# Designing a nanobody against an archaeal nucleotide hydrolase

The target is an oxidized purine nucleoside triphosphate hydrolase from the DPANN group of archaea.

Target sequence: MREATLCLLVHKDARKVLLGMKKRGFGKGNYNGFGGGREEGESFEEATIRELQEEIDVKTNAKDLYKVGSFRFYFPVKKENNHLVQVYLAERWEGTPKESEEMAPKWFDFEKIPYDKMWDADKYWLPLIMKGKKIDAEFFFDHDNKSIKKYDLKELDWFSHQTFIY

The binder is a nanobody (VHH) of 122 residues, numbered sequentially along the chain rather than by an antibody scheme.

Starting sequence: QVQLVESGGGVVQAGGSLRLSCAASGSPKKPRFVAWYRQAPGNVRRLVAAINSKNKIVNYEDSVRGRFTISRDNAENTVSLQMNSLKPEDTAIYYCNVDFKDEDDGWLFISWGQGTQVTVSS

Backbone model:
């Protein structure tokens, strides 16, 4: 199973989230959070920090990353694309998000997230994370590799400490 | 198997209103997630509005916000989409979509209706 990260930059007081329009490659034409594959010898937090710098020129620290999700994505037609994705929130960072060759960043109000221009799975989990939930989930794609056929989603009932406190 | 039947589509002038309804049968279970999608000619099917009933979260596509209202009636197990101030770009086949829990394995399966045509003339 491929291992990847996804990070959402949030202005909590303004109720805005930063998403990026994917300019090329897998998922081109969709808005998404920022992230990519975990490299050998990296933690998921280290991969998150690296990808934020690469995709939008933003510097973060592990202490400012809050793990909010752990997702397994299954592609029954293309099992080589099966992914484990760890999802983080960041409320603090250094730098101003910049467009790169990979991503064009844009701020969205929580109530105006463009789910119709995102991966089909995102409408099941992202609204819950925006309301402060932690999500453990599995998603099975249909044969088109785009629609969700079935899923299992568990919401956490209690709020844990920040990731680096563990 | 859950069967979904959409109704309420038709032809309407720009600025008019329509109310779409979606009735579910074949299971007494209450779905957790309910949504409307639309597919314009030559385009992919896209989300219009959704309700996550457990957390009472409602989401809308930006172009319909303030004009469309999604609602559900748990007692009658129906989902509705009130569409006001209709525009020609709202012309599409509208599909309802719900999840249902499989009692045997606990997975939430996605069920789709057959669709209802909405045509908005200028």
């Amino acid at each position: 199973m491929r291992e990847a990260t996804l990070c959402l930059l949030v202005h909590k007081d303004a109720r805005k989230v930063l998403l990026g329009m994917k300019k090329r490659g897998f998922g081109k034409g969709n808005y998404n959070g920022f992230g990519g594959g975990r490299e050998e010898g990296e933690s998921f937090e280290e991969a998150t920090i690296r990808e934020l710098q690469e995709e939008i020129d933003v510097k973060t620290n592990a202490k400012d990353l809050y793990k909010v999700g752990s997702f397994r994505f299954y592609f029954p037609v293309k099992k080589e694309n099966n992914h484990l994705v760890q999802v983080y929130l960041a409320e603090r960072w250094e730098g101003t998000p910049k467009e790169s060759e990979e991503m064009a960043p844009k701020w969205f109000d929580f109530e105006k997230i463009p789910y119709d221009k995102m991966w089909d799975a995102d409408k099941y989990w992202l609204p819950l994370i925006m309301k402060g939930k932690k999500i453990d989930a599995e998603f099975f794609f249909d044969h088109d590799n785009k629609s969700i056929k079935k899923y299992d989603l568990k919401e956490l009932d209690w709020f844990s400490h920040q990731t680096f406190i563990y | 198997q859950v069967q979904l039947v959409e109704s309420g589509g038709g032809v309407v002038q720009a600025g008019g209103s329509l109310r779409l309804s979606c009735a579910a049968s074949g299971s007494p279970k209450k779905p957790r997630f309910v949504a409307w999608y639309r597919q314009a000619p030559g385009n992919v099917r896209r989300l219009v509005a959704a309700i996550n009933s457990k957390n009472k979260i409602v989401n809308y596509e930006d172009s319909v916000r303030g004009r469309f209202t999604i609602s559900r009636d748990n007692a009658e197990n129906t989902v509705s989409l009130q569409m006001n101030s209709l525009k020609p770009e709202d012309t599409a086949i509208y599909y309802c979509n719900v999840d249902f829990k499989d009692e045997d394995d606990g997975w939430l399966f996605i069920s789709w209706g057959q669709g209802t045509q909405v045509t908005v003339s200028s």

The site on the target combines a helix carrying K123 and Y124, a loop carrying Y115 and D116, and a strand running through K149, K150, Y151 and D152. In the starting design, the binder's CDR3 lies along that strand, with backbone hydrogen bonds from L108 and I110 and side-chain packing from W107. CDR1, CDR2 and the framework meet the helix and loop.

All structures and binding outcomes here come from a computational model assessing predicted interfaces, and none is measured. Each design applies its changes to the running best and is compared with it.

## Design 1: F33->Q

What happens when glutamine replaces this CDR1 phenylalanine?

Prediction: The change is strongly disfavored by the calculation. The binder's F33 packs against target K123 and Y124, whereas the glutamine variant has no reliable pose. A flat, nonpolar ring probably suits the lysine's hydrocarbon stem and the neighboring tyrosine better than a flexible amide does.

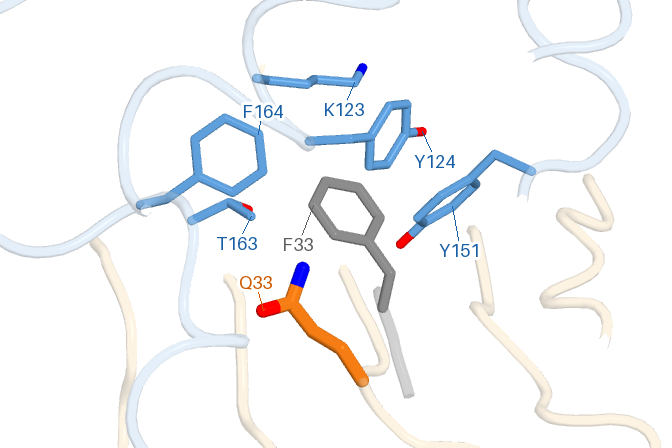
F33->Q near target K123, Y124 and Y151, with the old side chain gray, the new one orange and target residues blue. These views use one predicted model apiece and draw its polar contacts as dashes; the text goes by what most predictions agree on, which may be fewer bonds.

## Design 2: D99->H

How does histidine fare in place of this CDR3 aspartate?

Prediction: The calculation disfavors it. Like D99, the binder's H99 hydrogen-bonds to target Y151, and it adds packing against Y124 and Y151. However, the pose shifts. Binder R46 gains a salt bridge with target D116, but F33 loses its hold on target K123 and Y124, and Y37 loses its hydrogen bond to K123. The ring's local gains seem to come at the expense of the grip on the helix.

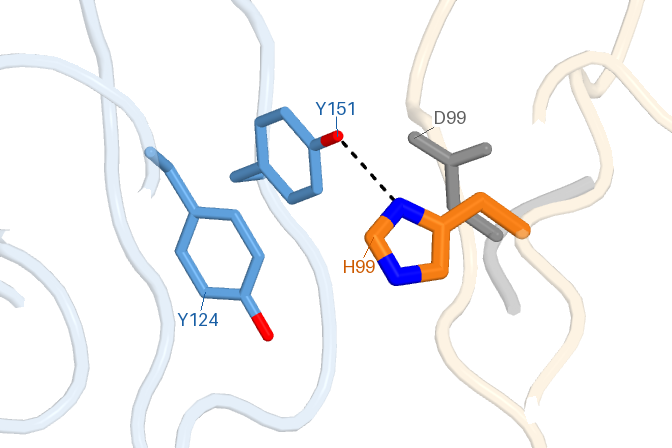
D99->H beside target Y124 and Y151.

## Design 3: F33->R/L108->Y

What follows from arginine in CDR1 together with tyrosine in CDR3?

Prediction: This pair is heavily disfavored. The binder's F33 packs on target K123 and Y124, and L108 on Y151, but with both replaced the model cannot place the binder with confidence. Arginine would bring a positive charge near K123, a plausible penalty, though this design cannot divide the blame.

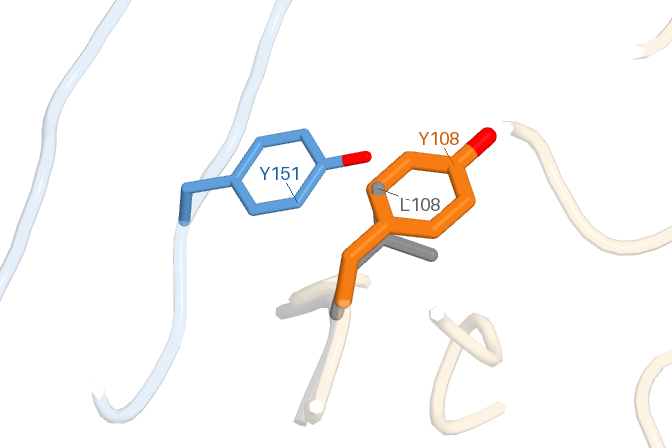
L108->Y beside target Y151.

## Design 4: N59->G/G106->W

What if CDR2 loses a side chain while CDR3 gains one?

Prediction: The calculation comes down firmly against the combination. In the running best, binder N59 packs on target Y115, and G106 makes no consistent contact. The variant has no dependable pose. Lost packing or an awkward tryptophan could each be responsible.

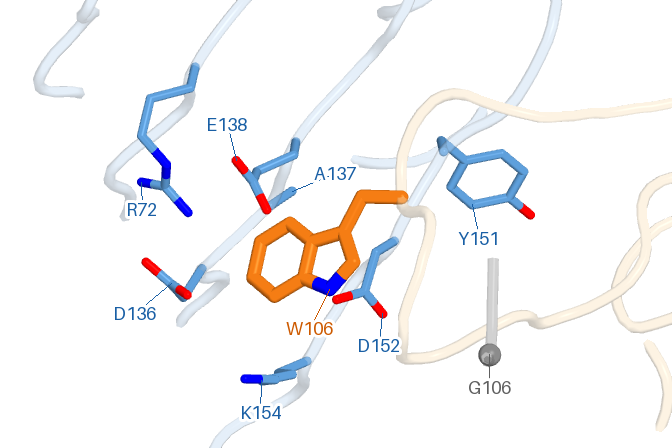
G106->W laid onto the earlier design's pose, near target E138, Y151, D152 and K154.

## Design 5: L108->F

How does phenylalanine compare with leucine at this CDR3 position?

Prediction: Phenylalanine is favored by the calculation, and this design becomes the running best. The binder's F108 keeps both the backbone hydrogen bond to target Y151 and the packing against it. An aromatic ring may simply cover that tyrosine better.

Other contacts adjust too. Binder R32 gains hydrogen bonds to target Y151 and the Y124 backbone, and V58 now packs on target Y115. Meanwhile, binder Y37 and L47 stop packing on target K123, and I57 leaves target P127.

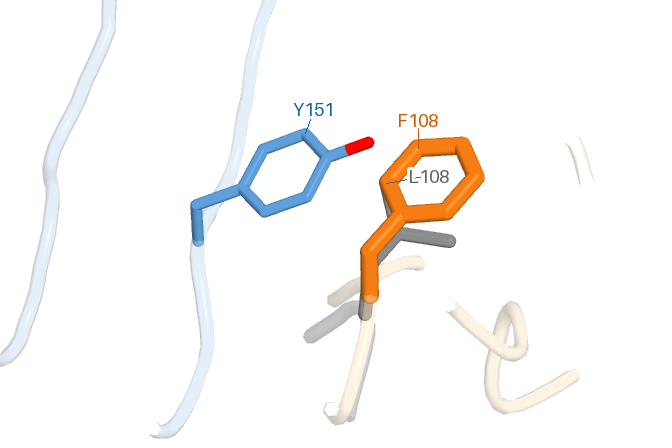
L108->F beside target Y151.

## Design 6: D99->Y

What does tyrosine do at position 99 of CDR3?

Prediction: It is sharply disfavored. In the running best, binder D99 packs on target Y124 and hydrogen-bonds to Y151. With tyrosine, no convincing pose emerges. Since histidine already displaces the binder, the likely lesson is that this space has too little room for a ring.

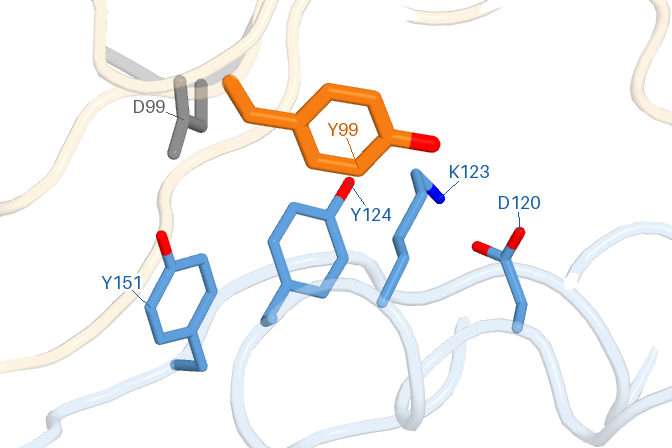
D99->Y laid onto the earlier design's pose, near target D120, K123, Y124 and Y151.

## Design 7: F33->Y/F109->Y

What is the effect of adding a hydroxyl to one phenylalanine in CDR1 and another in CDR3?

Prediction: The calculation strongly disfavors the pair. Binder F33 rests on target K123 and Y124, and F109 on K150, but the double tyrosine variant cannot be placed reliably. Burying a hydroxyl without a partner is costly, which might apply at either position.

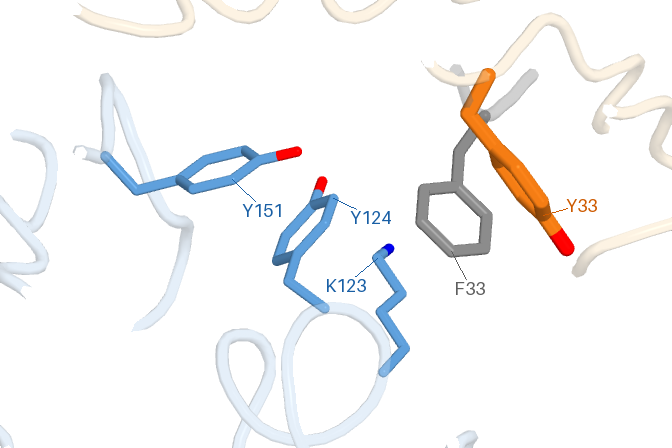
F33->Y near target K123, Y124 and Y151.

## Design 8: G106->L

How does leucine fare in place of this CDR3 glycine?

Prediction: Leucine is disfavored by a wide margin. The binder's G106 only grazes target D152, yet replacing it leaves the pose uncertain. A nonpolar side chain offers little to an aspartate, though such a faint contact does not explain so large an effect.

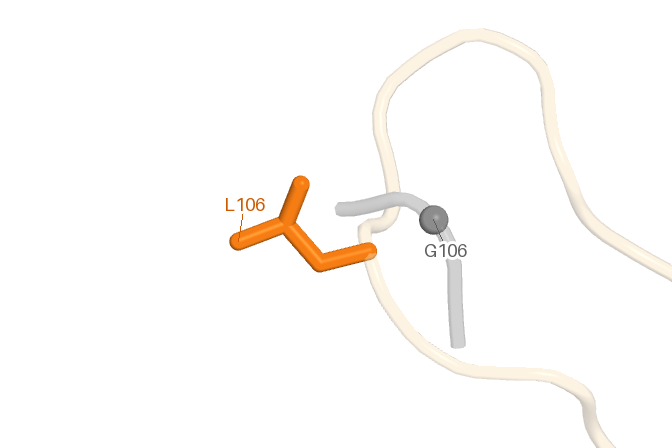
G106->L, with no target residue close enough to be drawn.

## Design 9: K56->E

What comes of reversing a charge in CDR2?

Prediction: The calculation favors the reversal, so E56 joins F108 in the running best. The binder's K56 only brushes target E111, and E56 instead brushes K131. Neither is a firm contact, so the contacts say little about the gain. Attraction to the positively charged side of the site around K131 is one possibility.

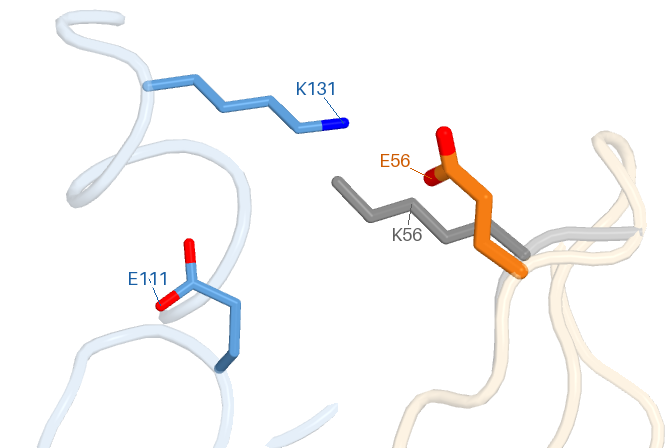
K56->E with target E111 and K131.

## Design 10: V58->T

What happens when this CDR2 valine becomes a threonine of similar shape?

Prediction: The change is heavily disfavored by the calculation. Binder V58 packs on target Y115, while T58 scarcely reaches it, and binder Y37 also loses packing on target D120. Threonine swaps a methyl for a hydroxyl, so the result suggests that nonpolar character matters here as well as shape.

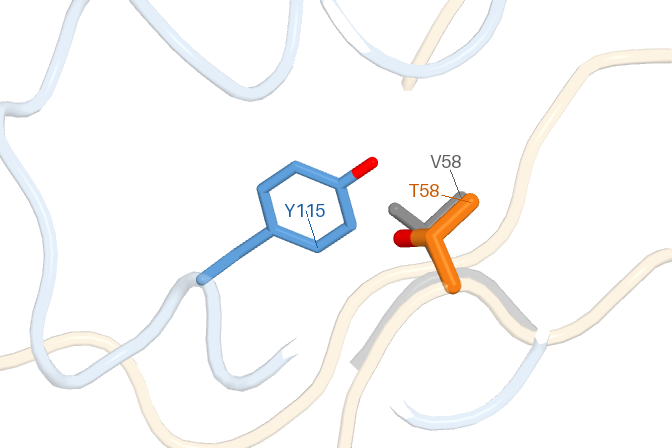
V58->T beside target Y115.

## Design 11: D99->A/G106->R

How does CDR3 respond to alanine at one position and arginine at another?

Prediction: The pair is favored, and both changes enter the running best. Binder R106 forms salt bridges with target E138 and D152 and packs on D152, which glycine hardly reached. A99 still packs on target Y151 but gives up the aspartate's hydrogen bond to it and its packing on Y124.

Elsewhere, binder L47 regains target K123, R32 loses its hydrogen bonds to target Y124 and Y151, and Y37 stops packing on target D120. The salt bridges are an appealing explanation, but this design does not separate the two changes.

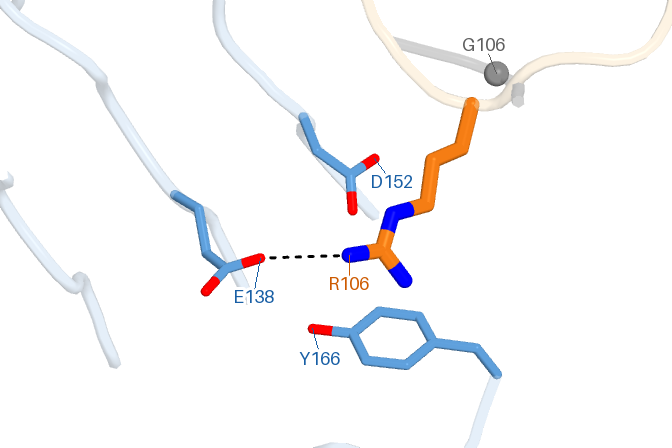
G106->R near target E138, D152 and Y166.

## Design 12: F33->H/E56->S

What do histidine in CDR1 and serine in CDR2 do together?

Prediction: Together they are strongly disfavored. Binder H33 packs on target K123 and Y124 as phenylalanine does. E56, which in the running best now forms a salt bridge with target K131, gives way to a serine with no lasting contact.

Binder V58 and N59 also lose contacts with target Y115, while I57 gains packing on target P127 and K131, and R65 on target K112. The missing salt bridge, the more polar ring or both could account for the decline.

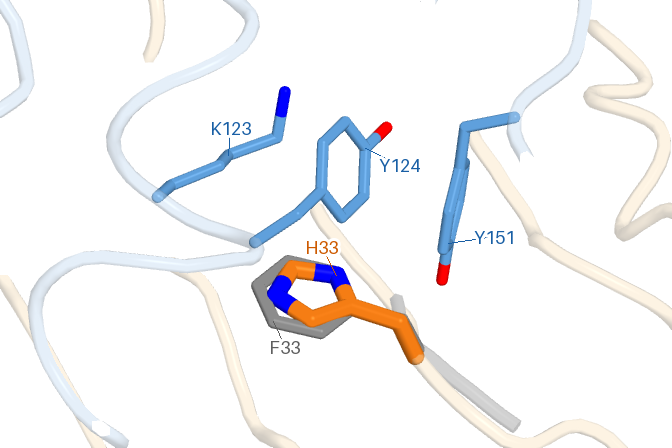
F33->H near target K123, Y124 and Y151.

## Design 13: F108->I

How does isoleucine compare with phenylalanine in this part of CDR3?

Prediction: The calculation disfavors isoleucine severely. The binder's F108 engages target Y151 through both backbone and side chain, and the variant has no trustworthy pose. Leucine holds a pose here, so losing the ring is an incomplete explanation. Isoleucine's branch next to the backbone may fit poorly.

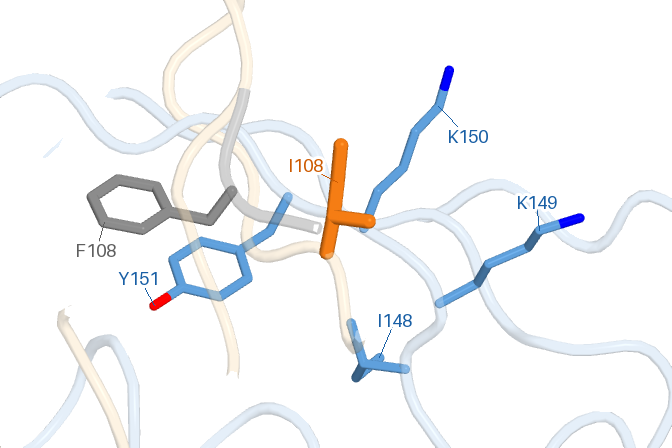
F108->I laid onto the earlier design's pose, near target I148, K149, K150 and Y151.

## Design 14: F108->Y

What about tyrosine at the same position?

Prediction: Tyrosine is strongly disfavored by the calculation. The model no longer settles on a pose, so the contacts that binder F108 makes with target Y151 have no clear counterpart. Only a hydroxyl has been added, suggesting that the ring's tip tolerates little extra length or polarity. This change may therefore have contributed in design 3 as well.

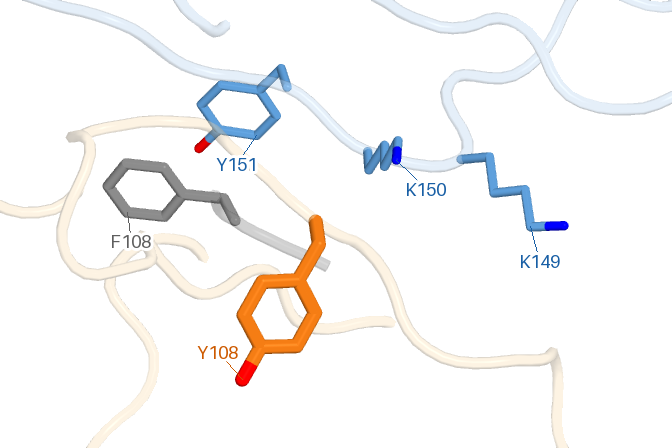
F108->Y laid onto the earlier design's pose, near target K149, K150 and Y151.

## Design 15: N52->Y

What follows when this CDR2 asparagine becomes tyrosine?

Prediction: The result is heavily disfavored. Binder N52 makes only glancing contact with target K131, whereas Y52 packs on Y115, K123 and P127. The pose shifts, and binder I57 gains packing on target P127, L128 and K131. In exchange, binder Y37 loses its hydrogen bond to target D120, and L47 leaves target Y115 and D116. The ring appears to pry the framework away from its partners.

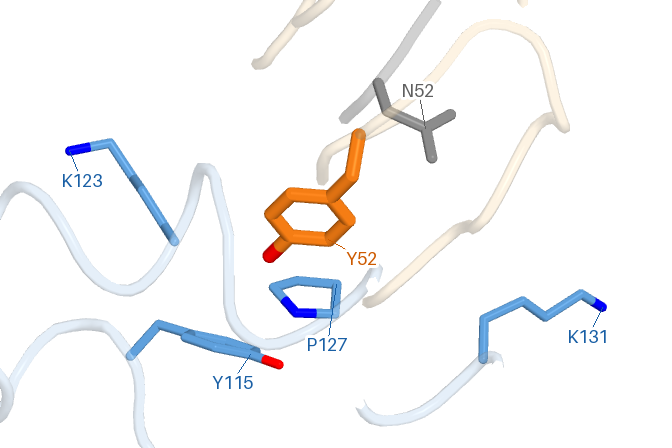
N52->Y among target Y115, K123, P127 and K131.

## Design 16: R106->F

How does phenylalanine fare in place of this CDR3 arginine?

Prediction: It is disfavored by the calculation. Binder F106 still packs on target D152 but cannot form the salt bridges to E138 and D152. Because A99 is unchanged, this comparison supports a contribution from arginine itself, probably through its charge.

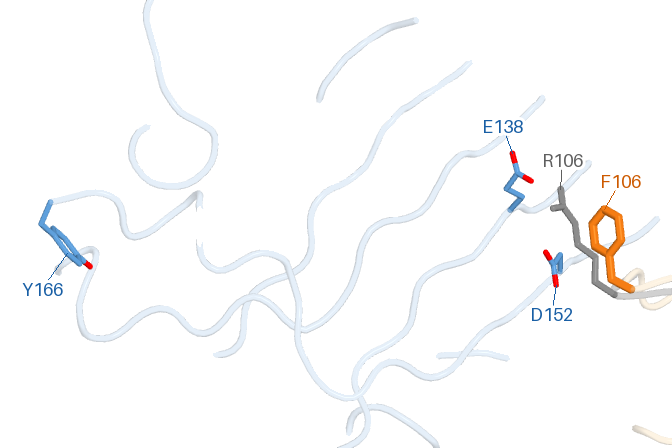
R106->F near target E138, D152 and Y166.

## Design 17: R106->Q

And what does glutamine do there?

Prediction: The calculation disfavors it greatly. Where binder R106 bridges target E138 and D152, the glutamine variant yields no secure pose. A neutral amide apparently cannot stand in for the positive charge. The contacts do not explain why glycine and phenylalanine keep a pose here while glutamine and leucine do not.

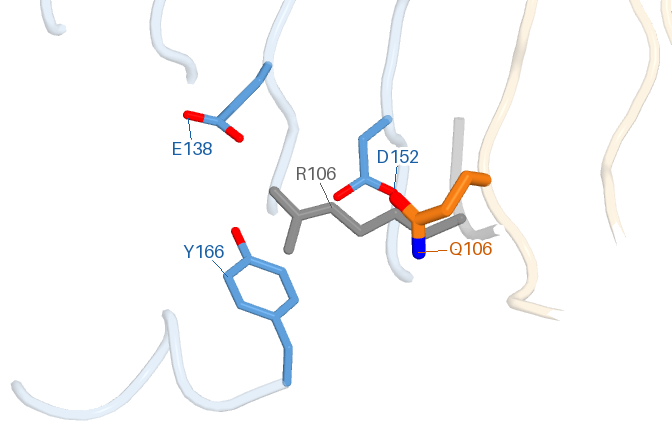
R106->Q laid onto the earlier design's pose, near target E138, D152 and Y166.

## Design 18: F109->L

What happens when leucine replaces this CDR3 phenylalanine?

Prediction: The calculation is essentially indifferent, and the running best keeps F109. Either binder side chain packs on target K150, suggesting that nonpolar contact with the lysine's stem is enough. Binder A99 stops packing on target Y151, and R106 on target D152, with little overall effect.

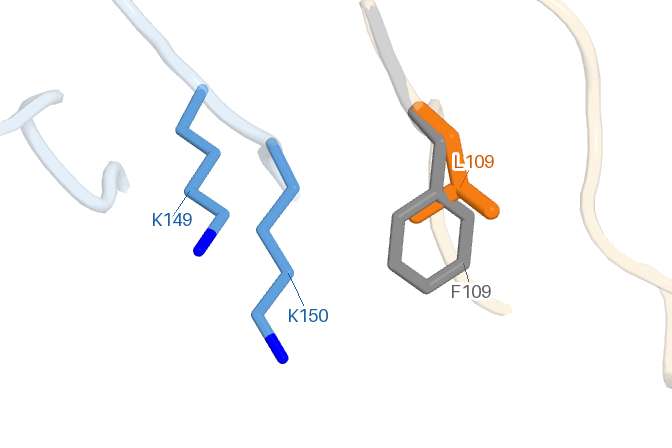
F109->L near target K149 and K150.

## The resulting design

The overall best is design 11, carrying K56->E/D99->A/G106->R/L108->F. The calculation strongly favors it over the starting design, and its predicted interface is confident.

Final sequence: QVQLVESGGGVVQAGGSLRLSCAASGSPKKPRFVAWYRQAPGNVRRLVAAINSKNEIVNYEDSVRGRFTISRDNAENTVSLQMNSLKPEDTAIYYCNVAFKDEDDRWFFISWGQGTQVTVSS

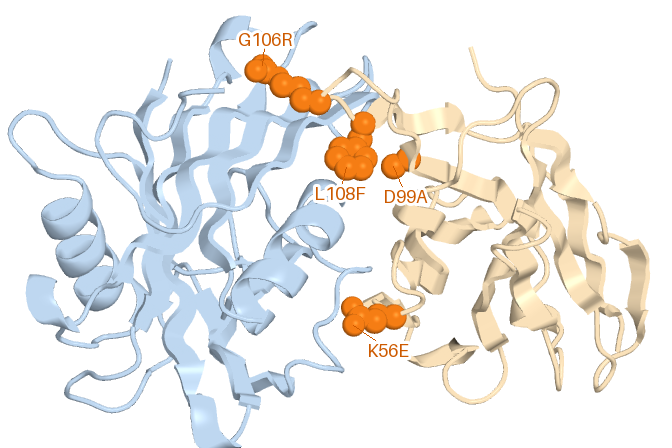
The whole final complex, with the target pale blue, the binder pale orange and side chains that differ from the start as orange spheres.

## What this target wants from a binder

Along the target's strand, the predictions favor a CDR3 that pairs backbone to backbone, with binder F108 bonded to target Y151 and I110 to K149. Binder W107, never varied, packs broadly across target E138, F140 and K150 through D152. Phenylalanine is preferred at 108, while either phenylalanine or leucine serves at 109. Arginine at 106 complements the target's acidic E138 and D152, and small alanine is accommodated at 99, although it is never tested alone.

At the helix and loop, the predictions favor keeping binder F33 against target K123 and Y124, nonpolar V58 against target Y115, and acidic E56 near target K131. Binder Y37, L47 and N59 support this side through hydrogen bonds and packing.

The changes to avoid, on these predictions, are rings at binder positions 52 and 99, glutamine at 33, threonine at 58, neutral replacements for R106, and isoleucine or tyrosine at 108. New contacts are not favored when they displace the binder from those it already holds.